Designing a small protein binder for a Pectinatus acetyltransferase

The target is a GNAT family acetyltransferase from Pectinatus, or possibly one domain of it.

Target sequence: MYTIKEADSPSMWQLTARLIHELAVYENLENLCSATTDDIEKLFSDNLLHALIAFNETGEVAGFLTYFYMLSTFRGKKIAYMDDLFIRENHRRNGLGKKLITAWEQIGRSADCCKLEWKCLTWNKPAQNFYEAFGGTKDVENLTYYKVIDK

Starting binder, 64 residues: MRKLTEKEEKEFLEFIEKNAGDPSVFEDADIPYFVNSEEGIEAIRLKDFTYVYIKGKGFYVRPN

Predicted complex (target, then binder):
Amino acid sequence: MYTIKEADSPSMWQLTARLIHELAVYENLENLCSATTDDIEKLFSDNLLHALIAFNETGEVAGFLTYFYMLSTFRGKKIAYMDDLFIRENHRRNGLGKKLITAWEQIGRSADCCKLEWKCLTWNKPAQNFYEAFGGTKDVENLTYYKVIDK
Amino acid sequence: MRKLTEKEEKEFLEFIEKNAGDPSVFEDADIPYFVNSEEGIEAIRLKDFTYVYIKGKGFYVRPN
């Protein structure tokens, strides 16, 4: 049994920042995670970053999902965009990933979003199948362009 | 974790393609369990090993 809550206080923002760093350490990705706790807290306090945190029956954190909003100018509405999803090792195989994404979908509806959006790597067919069963539609037409901005 | 060899990566990708639609292999609700969309990091847990992909770097593996 899991309880999923929005990170809506400075203490929950600090918790989310620690979870992001914990994820990086656990997966041996520390050198890819340059964000400080202060960076993450500022994104929350500026109302740019949002998170759902899942707690087990004893109040321990079991996982989290981070998201933010993009905009559709033609619709005049928000688009909810998912960035992080992570489930702690001892809470896997309990359907928590589906619970987090489903809660995120409800957040998008309550915020009057016109769309949910996320990425999935091309090799990850099992995740693609899960997302399609969730009701996601694969975008096969667009390319994403980026340019690294130094400083 | 250790990085997969090219041969191991080919074998892993072939396994995924062959089994992606098999509910007995991937029925577990642990998919997804780890995603970071903007950095392009995704992981998949199989019976004995967990695989982590990092965009621009490749696949890494660890025992469960």

The site includes a target strand running from Y81 to I87, which pairs with the binder's backbone. Around it lie the target's L23, Y26 and E27, a positively charged loop carrying R92 and R93, and a patch formed by L121, W123 and P126. All structures and binding outcomes here come from computation, not measurement. Each variant is built on and compared with the working design, the best one so far.

What does E42Y do? The binder's E42 lies against target C120 and L121, and hydrogen bonds to N124 and the backbone of L121.

Prediction: The variant binds far worse in the model. Y42 still touches target L121 and bonds to the backbone of K119, but both original hydrogen bonds are gone. The ring probably fits poorly where glutamate satisfies these polar groups.

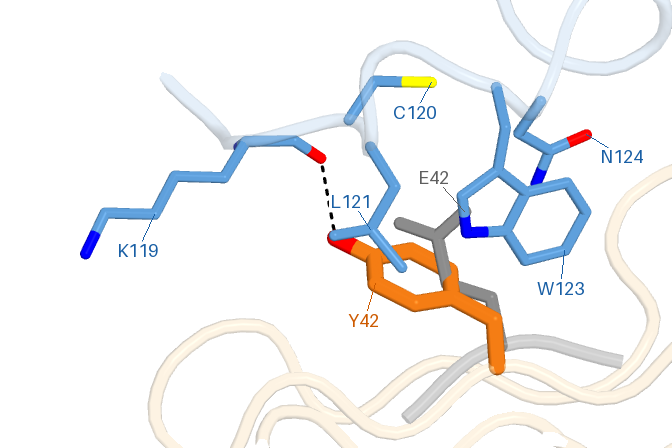
E42Y beside target K119, L121 and N124, with the old side chain gray, the new one orange and target residues blue. Here and below, any dashes link polar atoms that lie close in one sampled model; the text goes by what most predictions agree on, which may be fewer bonds.

How does P32A fare? The binder's P32 sits in a loop, nestled among target L85, I101, F130 and Y131.

Prediction: Predicted binding is reduced. Alanine only grazes target L85 and Y131, which suggests that this hydrophobic pocket needs the bulk of the proline ring. Proline may also help hold the loop in shape.

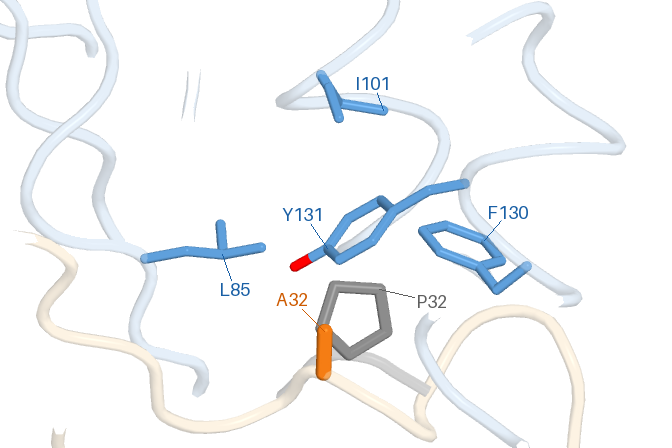
P32A among target L85, I101, F130 and Y131.

What follows from Y33F? The binder's Y33 rests on target I87 and R92 and shares a backbone hydrogen bond with I87.

Prediction: This variant is predicted to bind better and becomes the working design. F33 makes the same contacts, so they do not explain the gain from removing the hydroxyl. Nearby, binder D30 gains a hydrogen bond to the backbone of target N94, which may contribute.

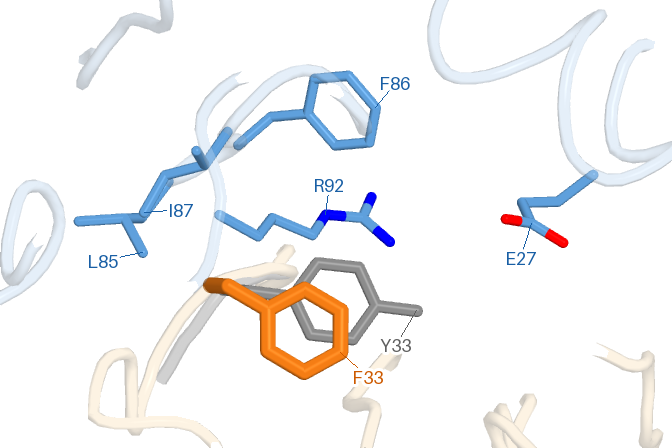
Y33F with target F86, I87 and R92.

What about F33M, which puts a flexible chain in place of the ring resting on target I87 and R92?

Prediction: Methionine is predicted to bind worse, so F33 stays. The backbone bond and the contact with target R92 survive, but packing against I87 is lost. A flat ring seems better able to cover both residues.

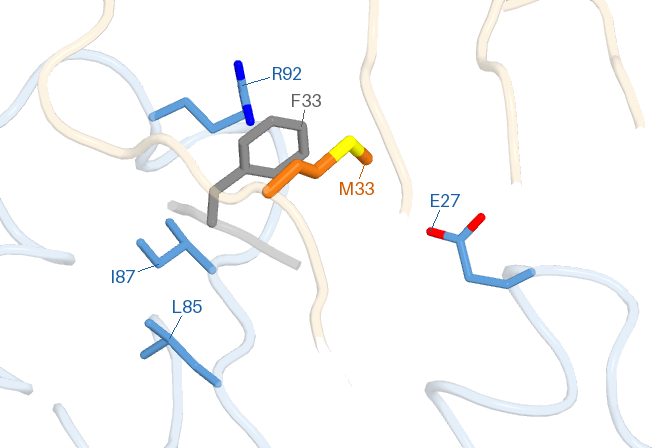
F33M near target L85, I87 and R92.

What happens when E38S and R62K come together? The binder's loop residue E38 touches target Y81 and D83 and forms a salt bridge with K119. Its strand residue R62 rests on target Y26 and pairs with E27 and E89.

Prediction: Predicted binding is essentially unchanged, and neither mutation is kept. S38 hydrogen bonds to target D83, while K62 bonds to Y26 and retains only the E27 salt bridge. Lost attractions may be offset by relief from like charges, since E38 lies near target D83 and R62 near target R92.

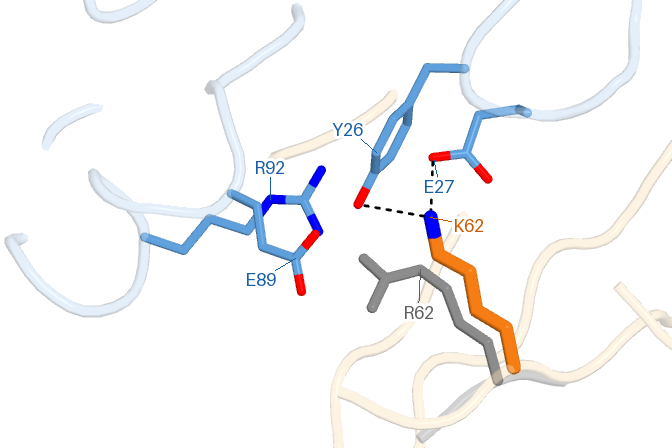
R62K with target Y26, E27, E89 and R92.

How does N36H affect binding? N36, on the binder's first strand, hydrogen bonds to target D84.

Prediction: The variant is predicted to bind worse. Histidine keeps a bond to target D84 and packs against it, but neighbouring binder S37 loses its contact with target Y81 and a hydrogen bond to D83. The larger side chain may disturb the adjoining loop.

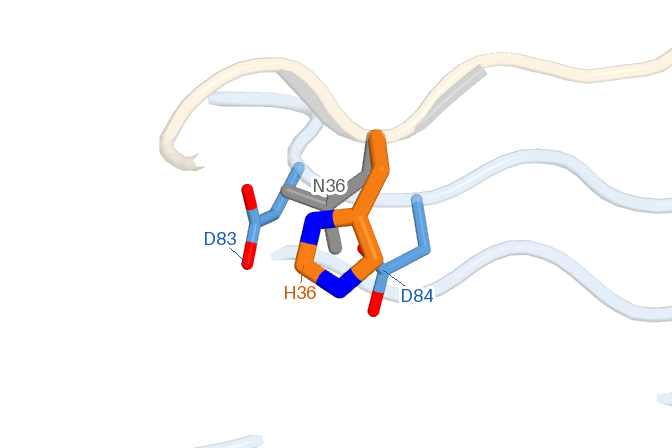
N36H beside target D83 and D84.

What does F34M change? F34, on the same binder strand, lies against target L23, E27 and F86.

Prediction: Predicted binding is improved, and M34 joins F33 in the working design. Methionine keeps target L23 and F86 and touches Y26 in place of E27, while binder I54 regains contact with target L32. A flexible hydrophobic chain plausibly fits this recess better than a rigid ring.

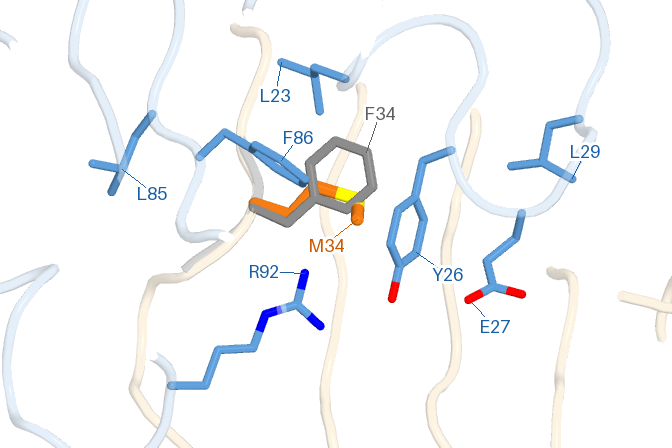
F34M among target L23, Y26, E27 and F86.

What does E38S do alone? Binder E38 hydrogen bonds to target Y81 and pairs with K119, while sitting near the negative D83.

Prediction: Computed binding stays about level, and E38 remains. Serine gives up target Y81 and K119 for a side-chain hydrogen bond to D83. Replacing a repulsion with a bond may roughly repay those losses.

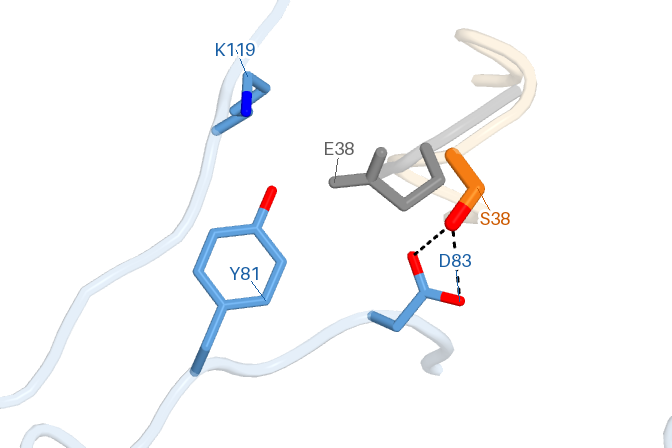
E38S with target Y81, D83 and K119.

What if E38S is paired with M34F? Binder M34 touches target L23, Y26 and F86, and E38 touches Y81, D83 and K119.

Prediction: The pair is predicted to bind worse. S38 again bonds to target D83, and F34 trades Y26 for E27 and L29. Since E38S alone changes little, the returning phenylalanine is the likely cause, even though it touches more of the target.

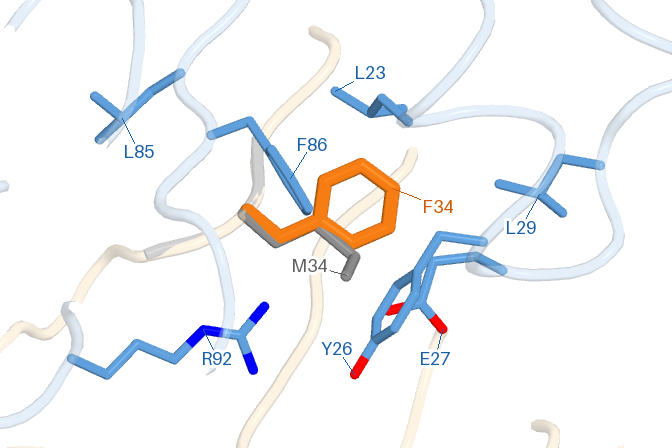
M34F near target L23, Y26, E27, L29 and F86.

How do F12Y and F59N fare together? Binder F12, in the helix, and F59, in the fourth strand, both lean on target W123.

Prediction: Predicted binding is sharply reduced. Both new residues still reach target W123, but binder I44 loses it and binder I16 loses target K125. More polar side chains may weaken this hydrophobic cluster, although neither mutation can be singled out.

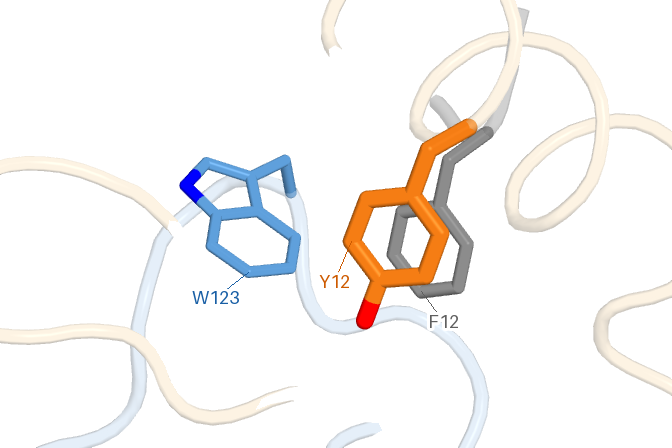
F12Y beside target W123.

What comes of combining E38S with A43V? Binder E38 meets target Y81, D83 and K119, while A43, in the second strand, only brushes target N124.

Prediction: This combination is predicted to bind far worse. S38 bonds to target D83 as before and V43 grazes target E27, but binder P32 loses target L85 and I101. Given that E38S alone is tolerated, the branched valine probably shifts how the binder sits.

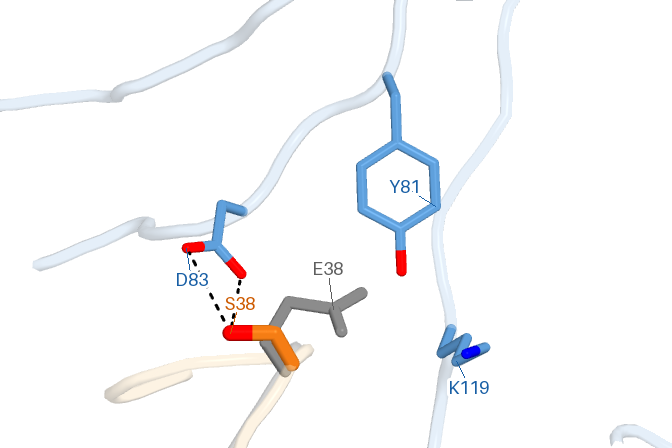
E38S beside target Y81, D83 and K119.

What is the effect of M1Q with I31G? The binder's M1 touches target E27 and L29, and its loop residue I31 covers target P126 and A127.

Prediction: There is little change in predicted binding, and the working design stands. Both new residues make only faint contact. Binder D30 gains a backbone bond to target K98, so the loop may compensate by rearranging.

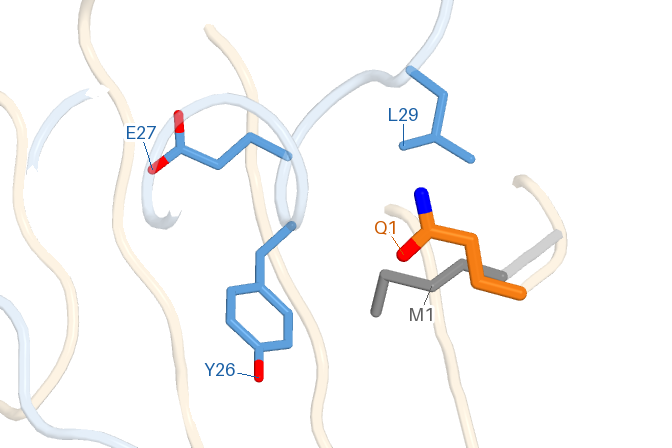
M1Q near target Y26, E27 and L29.

How does the binder respond to D30W with Y53Q? Its loop residue D30 lies against target R92 and R93 and bonds to the backbone of R93 and N94. Its strand residue Y53 rests on target L121 and W123.

Prediction: Much worse binding is predicted. Q53 keeps its partners and adds a hydrogen bond to target W123, whereas W30 leaves the arginine loop and binder I31 loses target P126 and A127. Losing a small acidic anchor is a plausible cause, but the mutations are not tested separately.

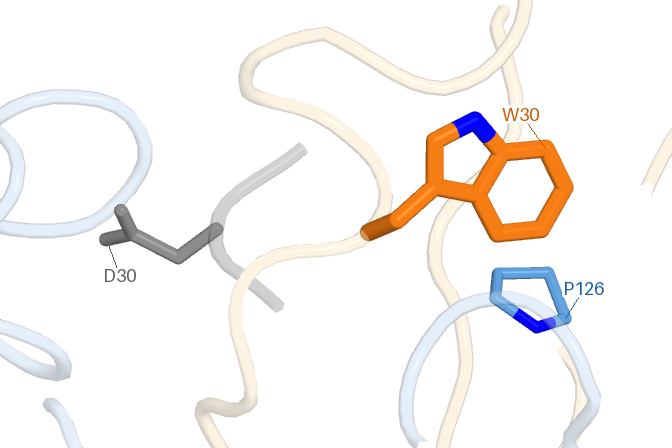
D30W near target P126, with the old binder laid onto the new pose.

And D30Q with M34F? Binder D30 holds the target's arginine loop, and M34 sits against target L23, Y26 and F86.

Prediction: Predicted binding is greatly reduced. Q30 leaves the loop and just skims target F130, while F34 again swaps Y26 for E27 and L29. The drop exceeds that seen earlier with phenylalanine, suggesting that losing the aspartate adds a cost of its own.

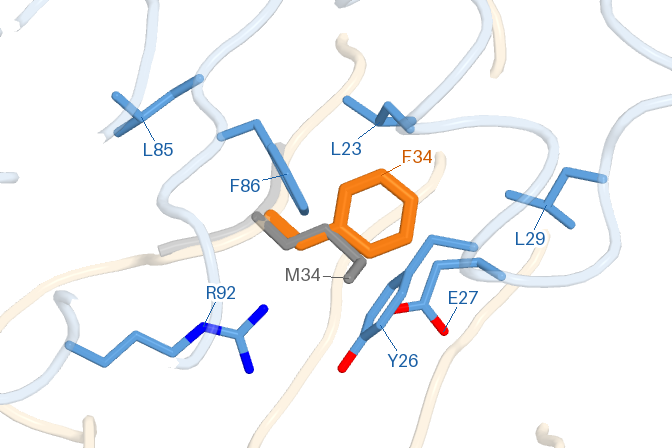
M34F among target L23, Y26, L29 and F86.

What does N36Y do at the binder position that hydrogen bonds to target D84?

Prediction: Tyrosine is predicted to bind worse. It packs against target L23, D84 and F86 but loses the hydrogen bond. As with histidine, binder S37 loses target Y81, so a ring here appears to unsettle its neighbour.

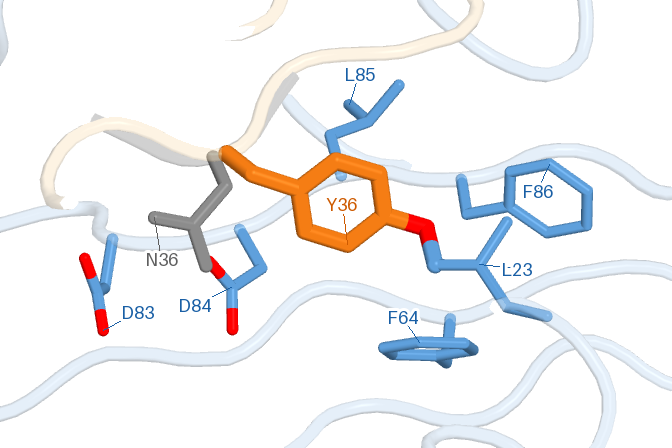
N36Y with target L23, D84 and F86.

What results from V35Y with R45Q? Binder V35, on the first strand, touches target L85 and pairs with its backbone. Binder R45, on the second, sits near the similarly charged target R93.

Prediction: The variant is predicted to bind better, and both mutations are kept. Y35 preserves the L85 contacts, extends across target M82, D83, D84 and K119, and hydrogen bonds to the K119 backbone. Q45 scarcely meets the target's arginines. Added packing, reduced repulsion or both could account for the gain.

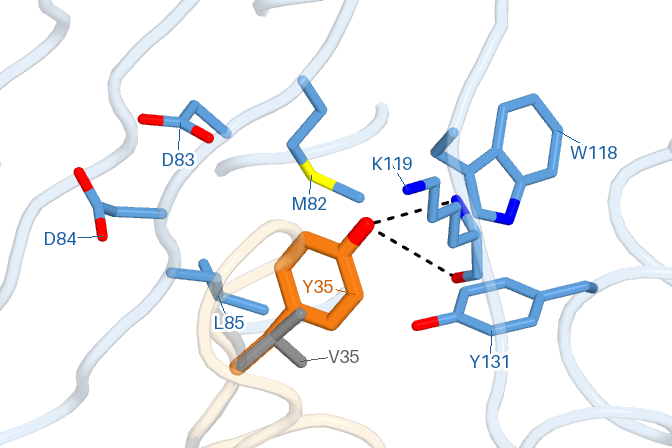
V35Y among target M82, D83, D84, L85 and K119.

The best design overall carries Y33F, F34M, V35Y and R45Q, and is predicted to bind far better than the start, with a confidently modelled interface.

Final sequence: MRKLTEKEEKEFLEFIEKNAGDPSVFEDADIPFMYNSEEGIEAIQLKDFTYVYIKGKGFYVRPN

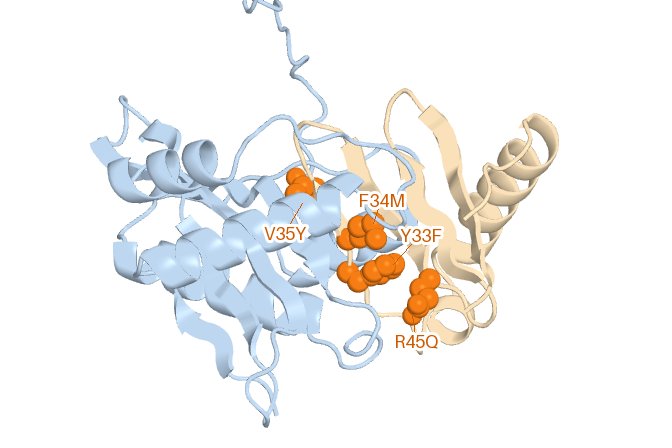
The final complex, with the target pale blue, the binder pale orange and side chains that differ from the start as orange spheres.

The predictions favor a binder whose residues 33 to 37 pair with the target strand from D83 to I87. In and beside that stretch, they prefer proline at 32 for the hydrophobic pocket, phenylalanine at 33, flexible methionine at 34 and compact, polar asparagine at 36. Tyrosine at 35 and neutral glutamine at 45 are favored as a pair. On either side, they favor keeping binder D30 at the target's arginine loop, binder E42 at target L121 and N124, and a hydrophobic cluster around target W123.

Binder positions 1, 31, 38 and 62 appear more forgiving. The predictions argue against rings at 36 or 42, shrinking P32 and, with less certainty because the mutations come in pairs, replacing D30, enlarging A43 or making the residues around target W123 more polar.